# Swapping residues in a nanobody against GFA

The target is a putative glutathione-dependent formaldehyde-activating enzyme (GFA) from Betaproteobacteria, possibly a single domain of it.

Target sequence: MLTGGCLCGAVRYRFTGTPSRVSYCHCSQCRRFTGAPVFAAALVARETLVVEGEPREYRSSRHGIRQFCGTCGSSLFFAFDTRADQIEILLGTLDDAADVVPTFHGFDAARIPWFDVKDDLPRHAAMP

Starting nanobody, numbered sequentially along the chain: EVQLVESGGGQVETGGSLRLSCQASGSVDEIDLMAWFRQRPGKEREFVATINLDDDFTTYGSSVKGRFTISRDNAKSTVYLQMNSLKPEDTAVYYCYAFISYSQSWGQGTQVTVSS

Folding the sequences together gives this model.
């Protein structure tokens, strides 16, 4: 079981099970959502996630919904409304992220050139 | 399921212009964004431009910014790439791309050749 939350503690979560995917995303929407040079998240079954508190929502695309803490601004989750069974948890909001390790880079074609993680992971121009 | 068909490729002199089209069909209401990628001879496929179909926000690869413009015609489910001030290094197969909620679709590609 893994736990996490926003900076101020107003939104907390826990989840069980194993993420079906853990990855980096370099696309511009993900970078703007986090305010960081890269987005990193774990894709989990929504039924395994329990959230306490009320994150705010922003519809960032036709089907994409980004959730964040309305008090402190922490970016927490991303989901598609066409995939109600899944949700992404931003790795930077985990209490302990040491064993939740990305396995590939998505949208590497949009990566900021000065930001380059030293790894040998697969890099996809868009998605694998 | 989404199908993408590119058109508008061809041969052009350095400094010239071309306009590529990509028509989407099938479950087009599921598409979140469309994009153009290209593959130059002997190179990996690289990003050219994207357009978010919700608000028309666009981004561009650094090598094409200021020269290429991505746009769309929502009524026809068509995305365009206007390519101006073409250079020999723009010679590539250009691929249309659609992102669909953790899935994707690619077109077959259209050849653009820029001669000296």
């Amino acid at each position: 079981m893994l736990t996490g939350g926003c900076l101020c503690g107003a939104v907390r979560y826990r989840f069980t099970g194993t993420p079906s995917r853990v990855s980096y995303c370099h696309c511009s929407q993900c970078r703007r959502f986090t305010g960081a040079p890269v987005f990193a998240a774990a894709l989990v079954a929504r039924e395994t996630l329990v959230v306490e508190g009320e994150p705010r929502e922003y519809r960032s695309s036709r089907h994409g919904i980004r959730q964040f803490c309305g008090t402190c601004g922490s970016s927490l989750f991303f989901a598609f409304d066409t995939r109600a069974d899944q949700i992404e948890i931003l790795l930077g909001t985990l209490d302990d992220a040491a064993d939740v390790v990305p396995t590939f880079h998505g949208f590497d074609a949009a990566r900021i050139p000065w930001f380059d993680v030293k790894d040998d992971l697969p890099r996809h121009a868009a998605m694998p | 399921e989404v199908q993408l068909v590119e058109s508008g490729g061809g041969q052009v002199e350095t400094g010239g212009s071309l306009r590529l089209s990509c028509q989407a069909s099938g479950s087009v209401d599921e598409i979140d964004l469309m994009a153009w990628f290209r593959q130059r001879p002997g190179k990996e496929r690289e990003f050219v431009a994207t357009i978010n179909l919700d608000d028309d926000f666009t981004t561009y690869g650094s090598s094409v910014k200021g020269r290429f413009t991505i746009s769309r015609d929502n009524a026809k489910s068509t995305v365009y790439l206007q390519m101006n001030s073409l250079k020999p290094e723009d010679t590539a197969v250009y691929y249309c791309y659609a992102f669909i909620s953790y899935s994707q679709s690619w077109g077959q590609g259209t050849q653009v050749t820029v001669s000296s």

Every structure and every change in binding here comes from computation, not measurement.

## Round 1: D32→E/F99→S

With D32→E/F99→S, is binding to the target tightened or loosened?

Prediction: Loosened, by the look of it. The binder's D32, in CDR1, hydrogen-bonds to target S61 and the backbone of R62 and H63. Its F99, in CDR3, rests against target F80, F107 and M127. With a longer acid at one site and a small polar group at the other, the binder cannot be placed reliably, and either swap could be responsible. The starting design remains the current lead.

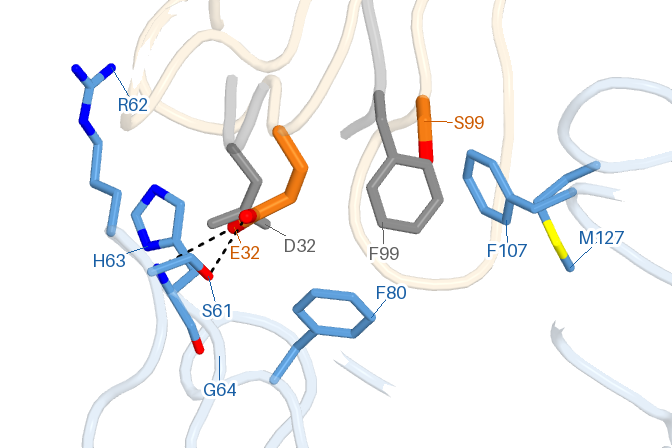
D32→E/F99→S with target S61, R62, H63, F80, F107 and M127, showing old side chains in gray, new ones in orange and target residues in blue. The close-ups each come from a single predicted structure, whose polar contacts are dashed; the text goes by what most predictions agree on, which may be fewer bonds.

## Round 2: Q104→D

Is the Q104→D variant an improvement over the current lead?

Prediction: No, it's on par, and is not kept. Q104, in CDR3, lies against target M127 and hydrogen-bonds to the backbone of M127 and P128. The shorter aspartate holds on to M127 but loses P128, and binder V28 loses its backbone bond to target R62. Neither loss seems to cost much.

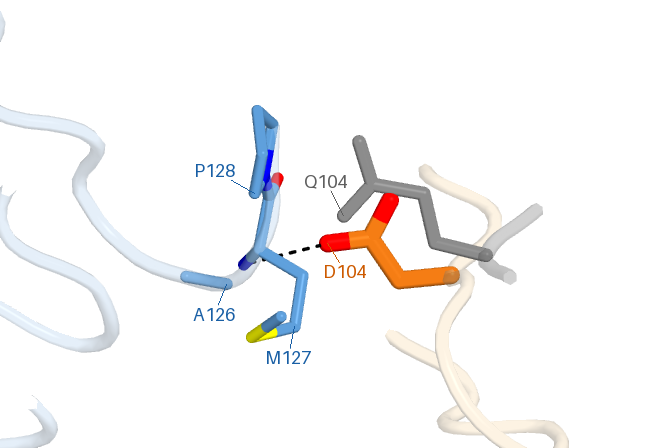
Q104→D beside target A126, M127 and P128.

## Round 3: Y97→F

Will the target be bound less tightly after Y97→F?

Prediction: No, about equally tightly. Both rings sit against target A126, so the hydroxyl of this CDR3 tyrosine appears to add little in the starting design. Y97 stays.

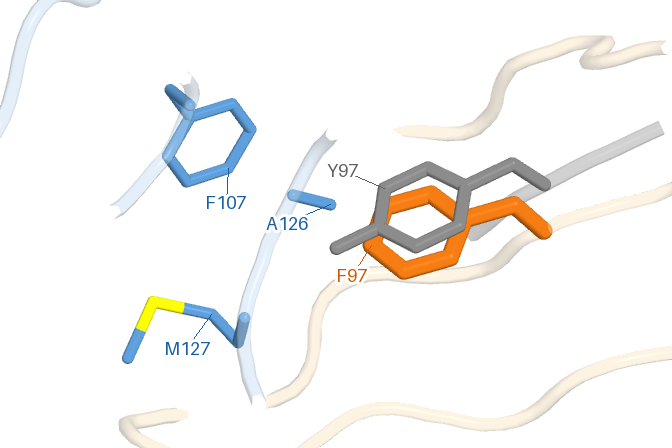
Y97→F with target F107, A126 and M127.

## Round 4: Q104→G

With Q104→G, is binding tightened or loosened?

Prediction: Greatly tightened, and this becomes the current lead. The glutamine's contacts give way to a backbone-to-backbone hydrogen bond with target P128. Binder Y97 now bonds to the backbone of target M127, and binder R45 and S101 reach target A125 and R83 respectively, though binder D29 loses a bond to target R62. Glycine, flexible and without a side chain, may let CDR3 settle closer to the target's A125–P128 loop.

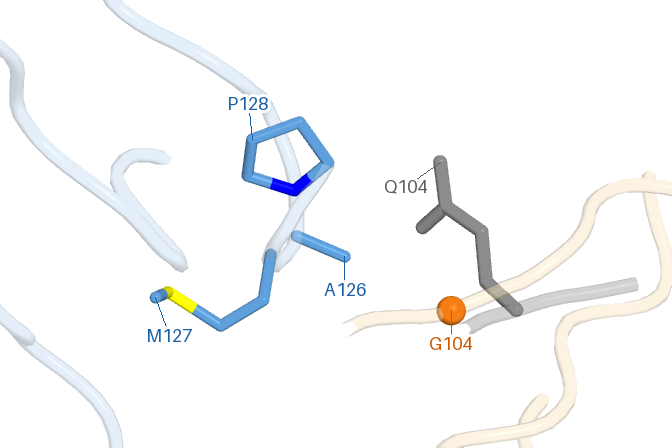
Q104→G next to target A126, M127 and P128.

## Round 5: Y97→L/Y102→W

Does Y97→L/Y102→W improve on the current lead?

Prediction: No, it's a step backward, and both swaps are dropped. Leucine only grazes target A126, losing the tyrosine's contact with F107 and its bond to M127. The bond from binder G104 to target P128 also goes. At CDR3 position 102, tryptophan occupies much the same site among target L43, A79, F80, R83, Q86 and E88, adding I87 and trading bonds to the F80 and Q86 backbone for one to E88. The contacts cast suspicion on the leucine, but the pairing cannot prove it.

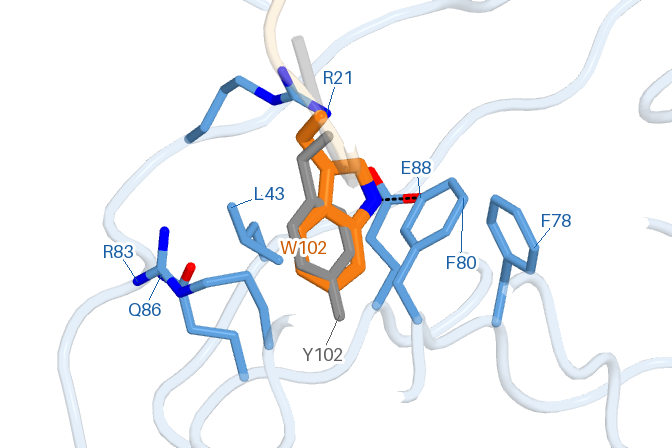
Y102→W among target R21, L43, F78, F80, R83, Q86 and E88.

## Round 6: D29→L

Does D29→L weaken the hold on the target?

Prediction: No, it is about the same, and D29 stays. This CDR1 residue bonds to target H63 through its own backbone. Leucine does likewise and adds a backbone bond to R62. Since the main chain does the work, the side chain probably matters little.

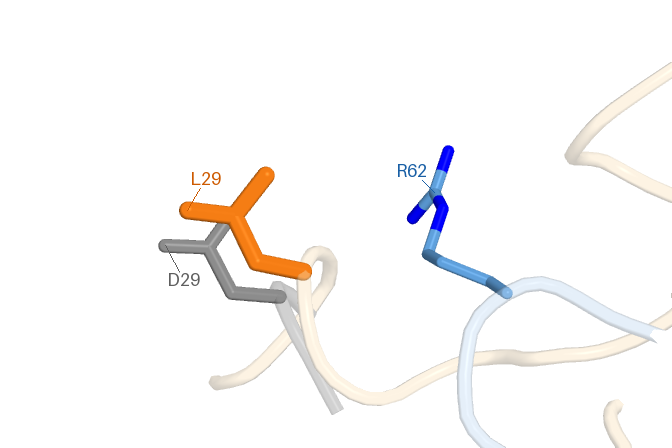
D29→L near target R62.

## Round 7: I31→M/G104→K

With I31→M/G104→K, is binding tightened or loosened?

Prediction: Severely loosened, and neither swap is kept. In the current lead, the backbone of CDR1's I31 bonds to target R62, and that of G104 to target P128. The variant yields no trustworthy complex. A long, charged lysine may undo the close approach that glycine allows, but the methionine could also be at fault.

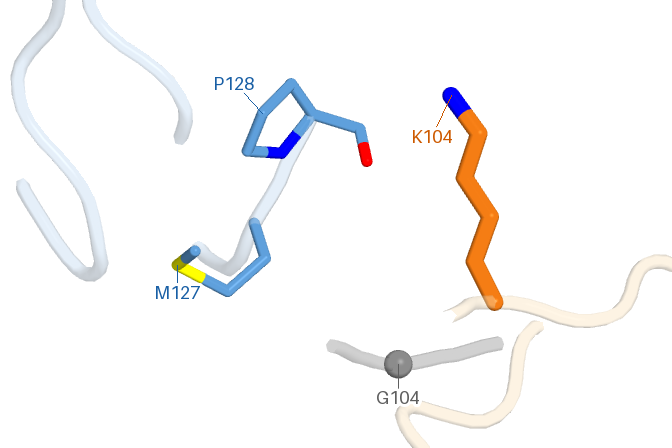
G104→K by target M127 and P128.

## Round 8: D32→E

Is D32→E alone an improvement over the current lead?

Prediction: No, it's a step backward, so D32 stays. Glutamate still bonds to target S61 and the H63 backbone and still touches F80, but loses the bond to R62 and the packing against H63. Binder S101 and W106 also lose touch with target R83 and A125. The charge is unchanged, so the extra methylene probably spoils the fit to the loop's backbone.

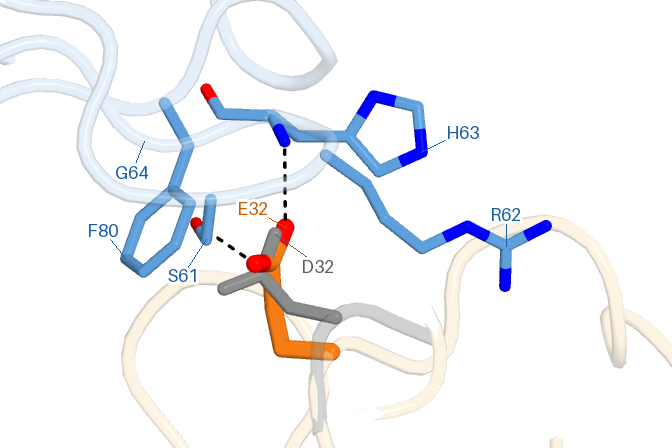
D32→E with target S61, R62, H63, G64 and F80.

## Round 9: Y97→N

Will the target be bound less tightly after Y97→N?

Prediction: Yes, less tightly, so Y97 is retained. Asparagine scarcely reaches target A126 and gives up both F107 and the bond to M127, while binder S101 loses target R83. Taken with the phenylalanine and leucine variants, this suggests that the position needs an aromatic ring's reach and flat surface.

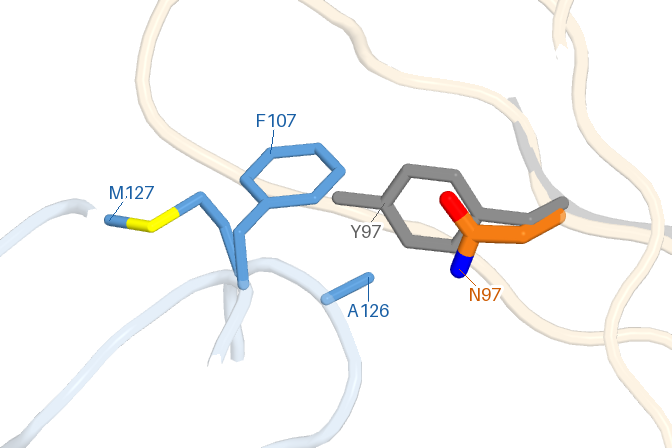
Y97→N facing target F107, A126 and M127.

## Round 10: S101→M

With S101→M, does binding tighten or loosen?

Prediction: It loosens, and the swap is discarded. S101, in CDR3, nestles against target F80 and R83 and hydrogen-bonds to T82. Methionine touches T82 and R83 but forfeits that bond and the F80 contact. A new bond from binder S103 to the target's P128 backbone does not compensate. A small hydroxyl seems the better fit here.

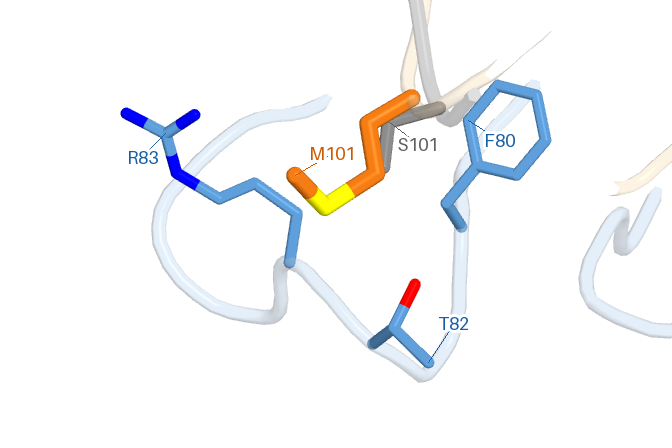
S101→M beside target F80, T82 and R83.

## Round 11: T58→I/Y102→W

Is the T58→I/Y102→W variant an improvement over the current lead?

Prediction: Yes, an improvement, and both swaps are carried forward. Position 58, in CDR2, has no lasting contact with the target before or after. Tryptophan keeps the backbone bond to target R21 and spreads onto F78 and I87, bonding to E88 in place of the F80 and Q86 backbone. Binder D32 gains a bond to target G64, and binder N52 gains bonds to target Q29 and S60, though G104 loses P128.

The larger ring plausibly covers these target strands more fully. Still, neither swap is tested alone, and the same tryptophan belongs to a losing pair in round 5.

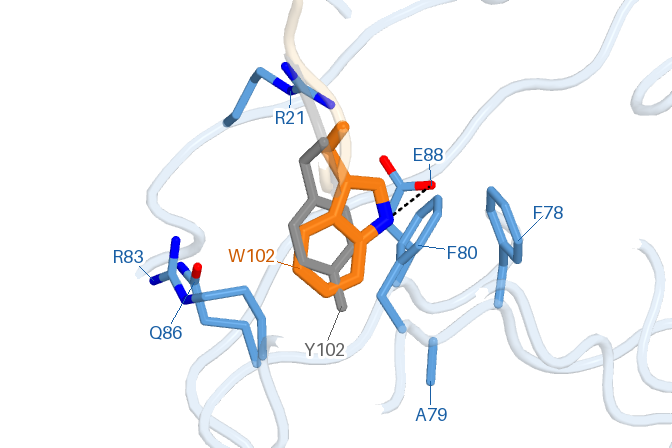
Y102→W among target R21, F78, A79, F80, R83, Q86 and E88.

## Round 12: D32→H/D54→Y

Will the target be bound less tightly after D32→H/D54→Y?

Prediction: Yes, far less tightly, and both aspartates stay. Histidine keeps the bond to target S61 but loses those to the backbone of R62, H63 and G64. In CDR2, tyrosine lies along target R59, S61 and R62 without D54's bond to the R62 backbone. Binder V28, I31 and L53 all let go of R62 too. Replacing small acids with rings beside an arginine probably harms both fit and charge pairing, though each swap's share is unknown.

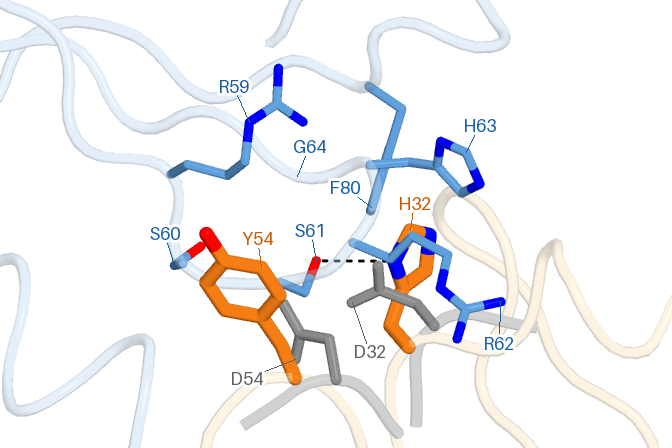
D32→H/D54→Y around target R59 through G64 and F80.

## Round 13: F99→Y

With F99→Y, is binding tightened or loosened?

Prediction: Loosened, by the look of it, so the current lead stands. Tyrosine touches the same target F80, F107 and M127. Binder G104 regains its bond to target P128, but binder F37 loses target F107, binder N52 and F57 lose target Q29, and binder R72 comes near the similarly positive target R62. The added hydroxyl may be awkward in these nonpolar surroundings and shift the binder.

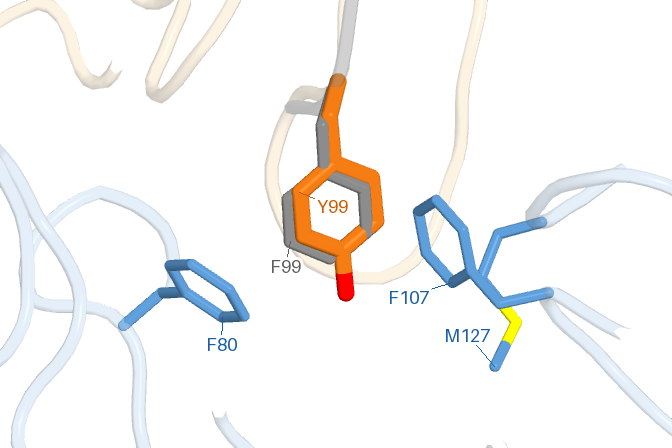
F99→Y against target F80, F107 and M127.

## Round 14: I31→Y

Does I31→Y improve on the current lead?

Prediction: No, it's a large step backward, and I31 stays. Tyrosine loses the backbone bond to target R62 and finds no stable contact of its own. Binder V28 also loses R62, and binder D32 loses its bonds to target H63 and G64. Isoleucine may help shape CDR1 for its grip on this loop, which would also fit round 7.

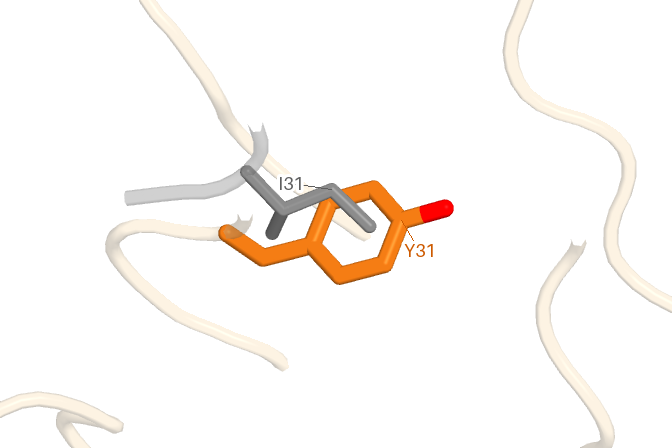
I31→Y, with no target residue near enough to be drawn.

## Round 15: L53→M

Will the target be bound less tightly after L53→M?

Prediction: No, more tightly, making this the current lead. L53, in CDR2, leans on target R62, whereas methionine only brushes it. Neighbouring binder D54 exchanges its S61 contact and its bond to the R62 backbone for a salt bridge with R62. The gain may be indirect, with the flexible methionine leaving room for the charges to pair.

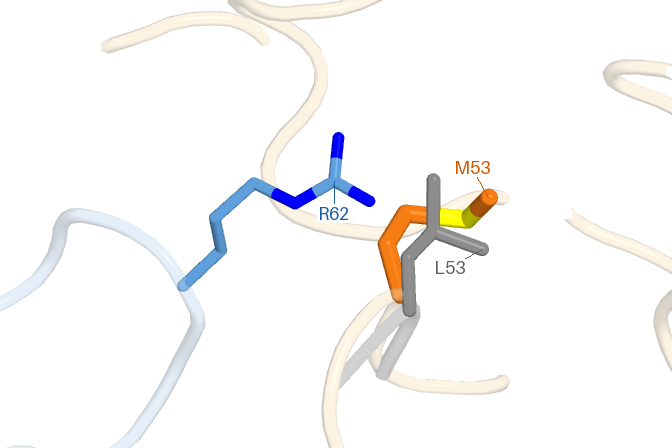
L53→M beside target R62.

## Round 16: L33→M/F99→V

With L33→M/F99→V, is binding tightened or loosened?

Prediction: Tightened, and both swaps are kept. CDR1 position 33 only skims target Q29 with either side chain. Valine gives up target F80 and M127 and hardly reaches F107. Elsewhere, binder F47 meets target A110, binder T59 meets target S28, and binder S101 bonds to target T82, while I31 and S103 lose their bonds to target R62 and P128. The swapped residues' own contacts do not explain the gain. The binder may sit slightly differently, but neither swap can be credited alone.

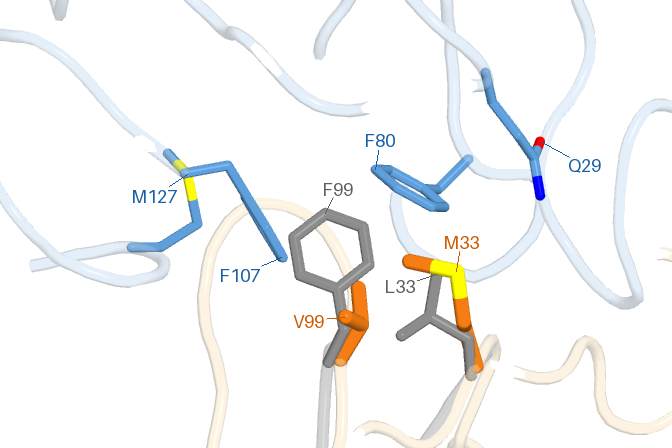
L33→M/F99→V with target Q29, F80, F107 and M127.

## The resulting design

The best design overall carries L33→M/L53→M/T58→I/F99→V/Y102→W/Q104→G. It is predicted to bind far more tightly than the starting nanobody, and its interface is modelled with confidence.

Final sequence: EVQLVESGGGQVETGGSLRLSCQASGSVDEIDMMAWFRQRPGKEREFVATINMDDDFITYGSSVKGRFTISRDNAKSTVYLQMNSLKPEDTAVYYCYAVISWSGSWGQGTQVTVSS

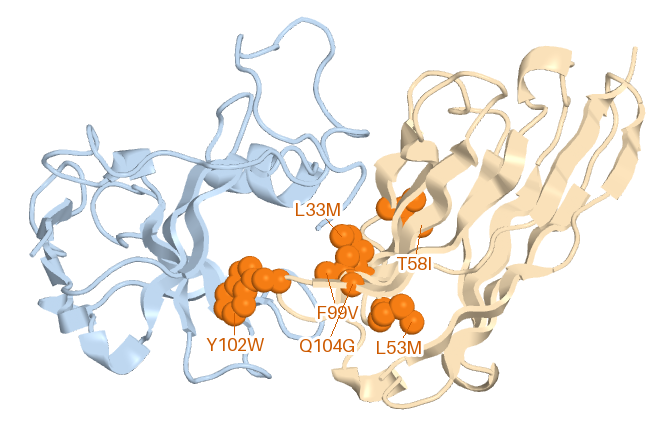
The whole final complex, with the target in pale blue, the binder in pale orange and side chains that differ from the start as orange spheres.

## What does this target want from a binder?

At the target's S60–G64 stretch, the predictions favor a short acid at binder position 32 to collect hydrogen bonds, with D54 pairing with target R62 and methionine next door at 53. They favor isoleucine at 31, while position 29 works through its backbone and tolerates leucine.

On the target's strands, they favor a large aromatic at binder 102, with tryptophan in the best design, and a small hydroxyl at 101 to bond with target T82. Around target F107–A110 and A125–P128, they favor an aromatic ring at binder 97 and glycine at 104, the clearest gain from a single swap. Binder framework residues F37, F47 and W106 add nonpolar contact there. Position 99 appears to suit a nonpolar side chain, which need not be a ring.

The predictions argue against lengthening D32, putting tyrosine at 31 or 99, replacing S101 with methionine, or removing the ring at 97. Lysine at 104, serine at 99, histidine at 32 and tyrosine at 54 are also suspect, though each is seen only in a pair.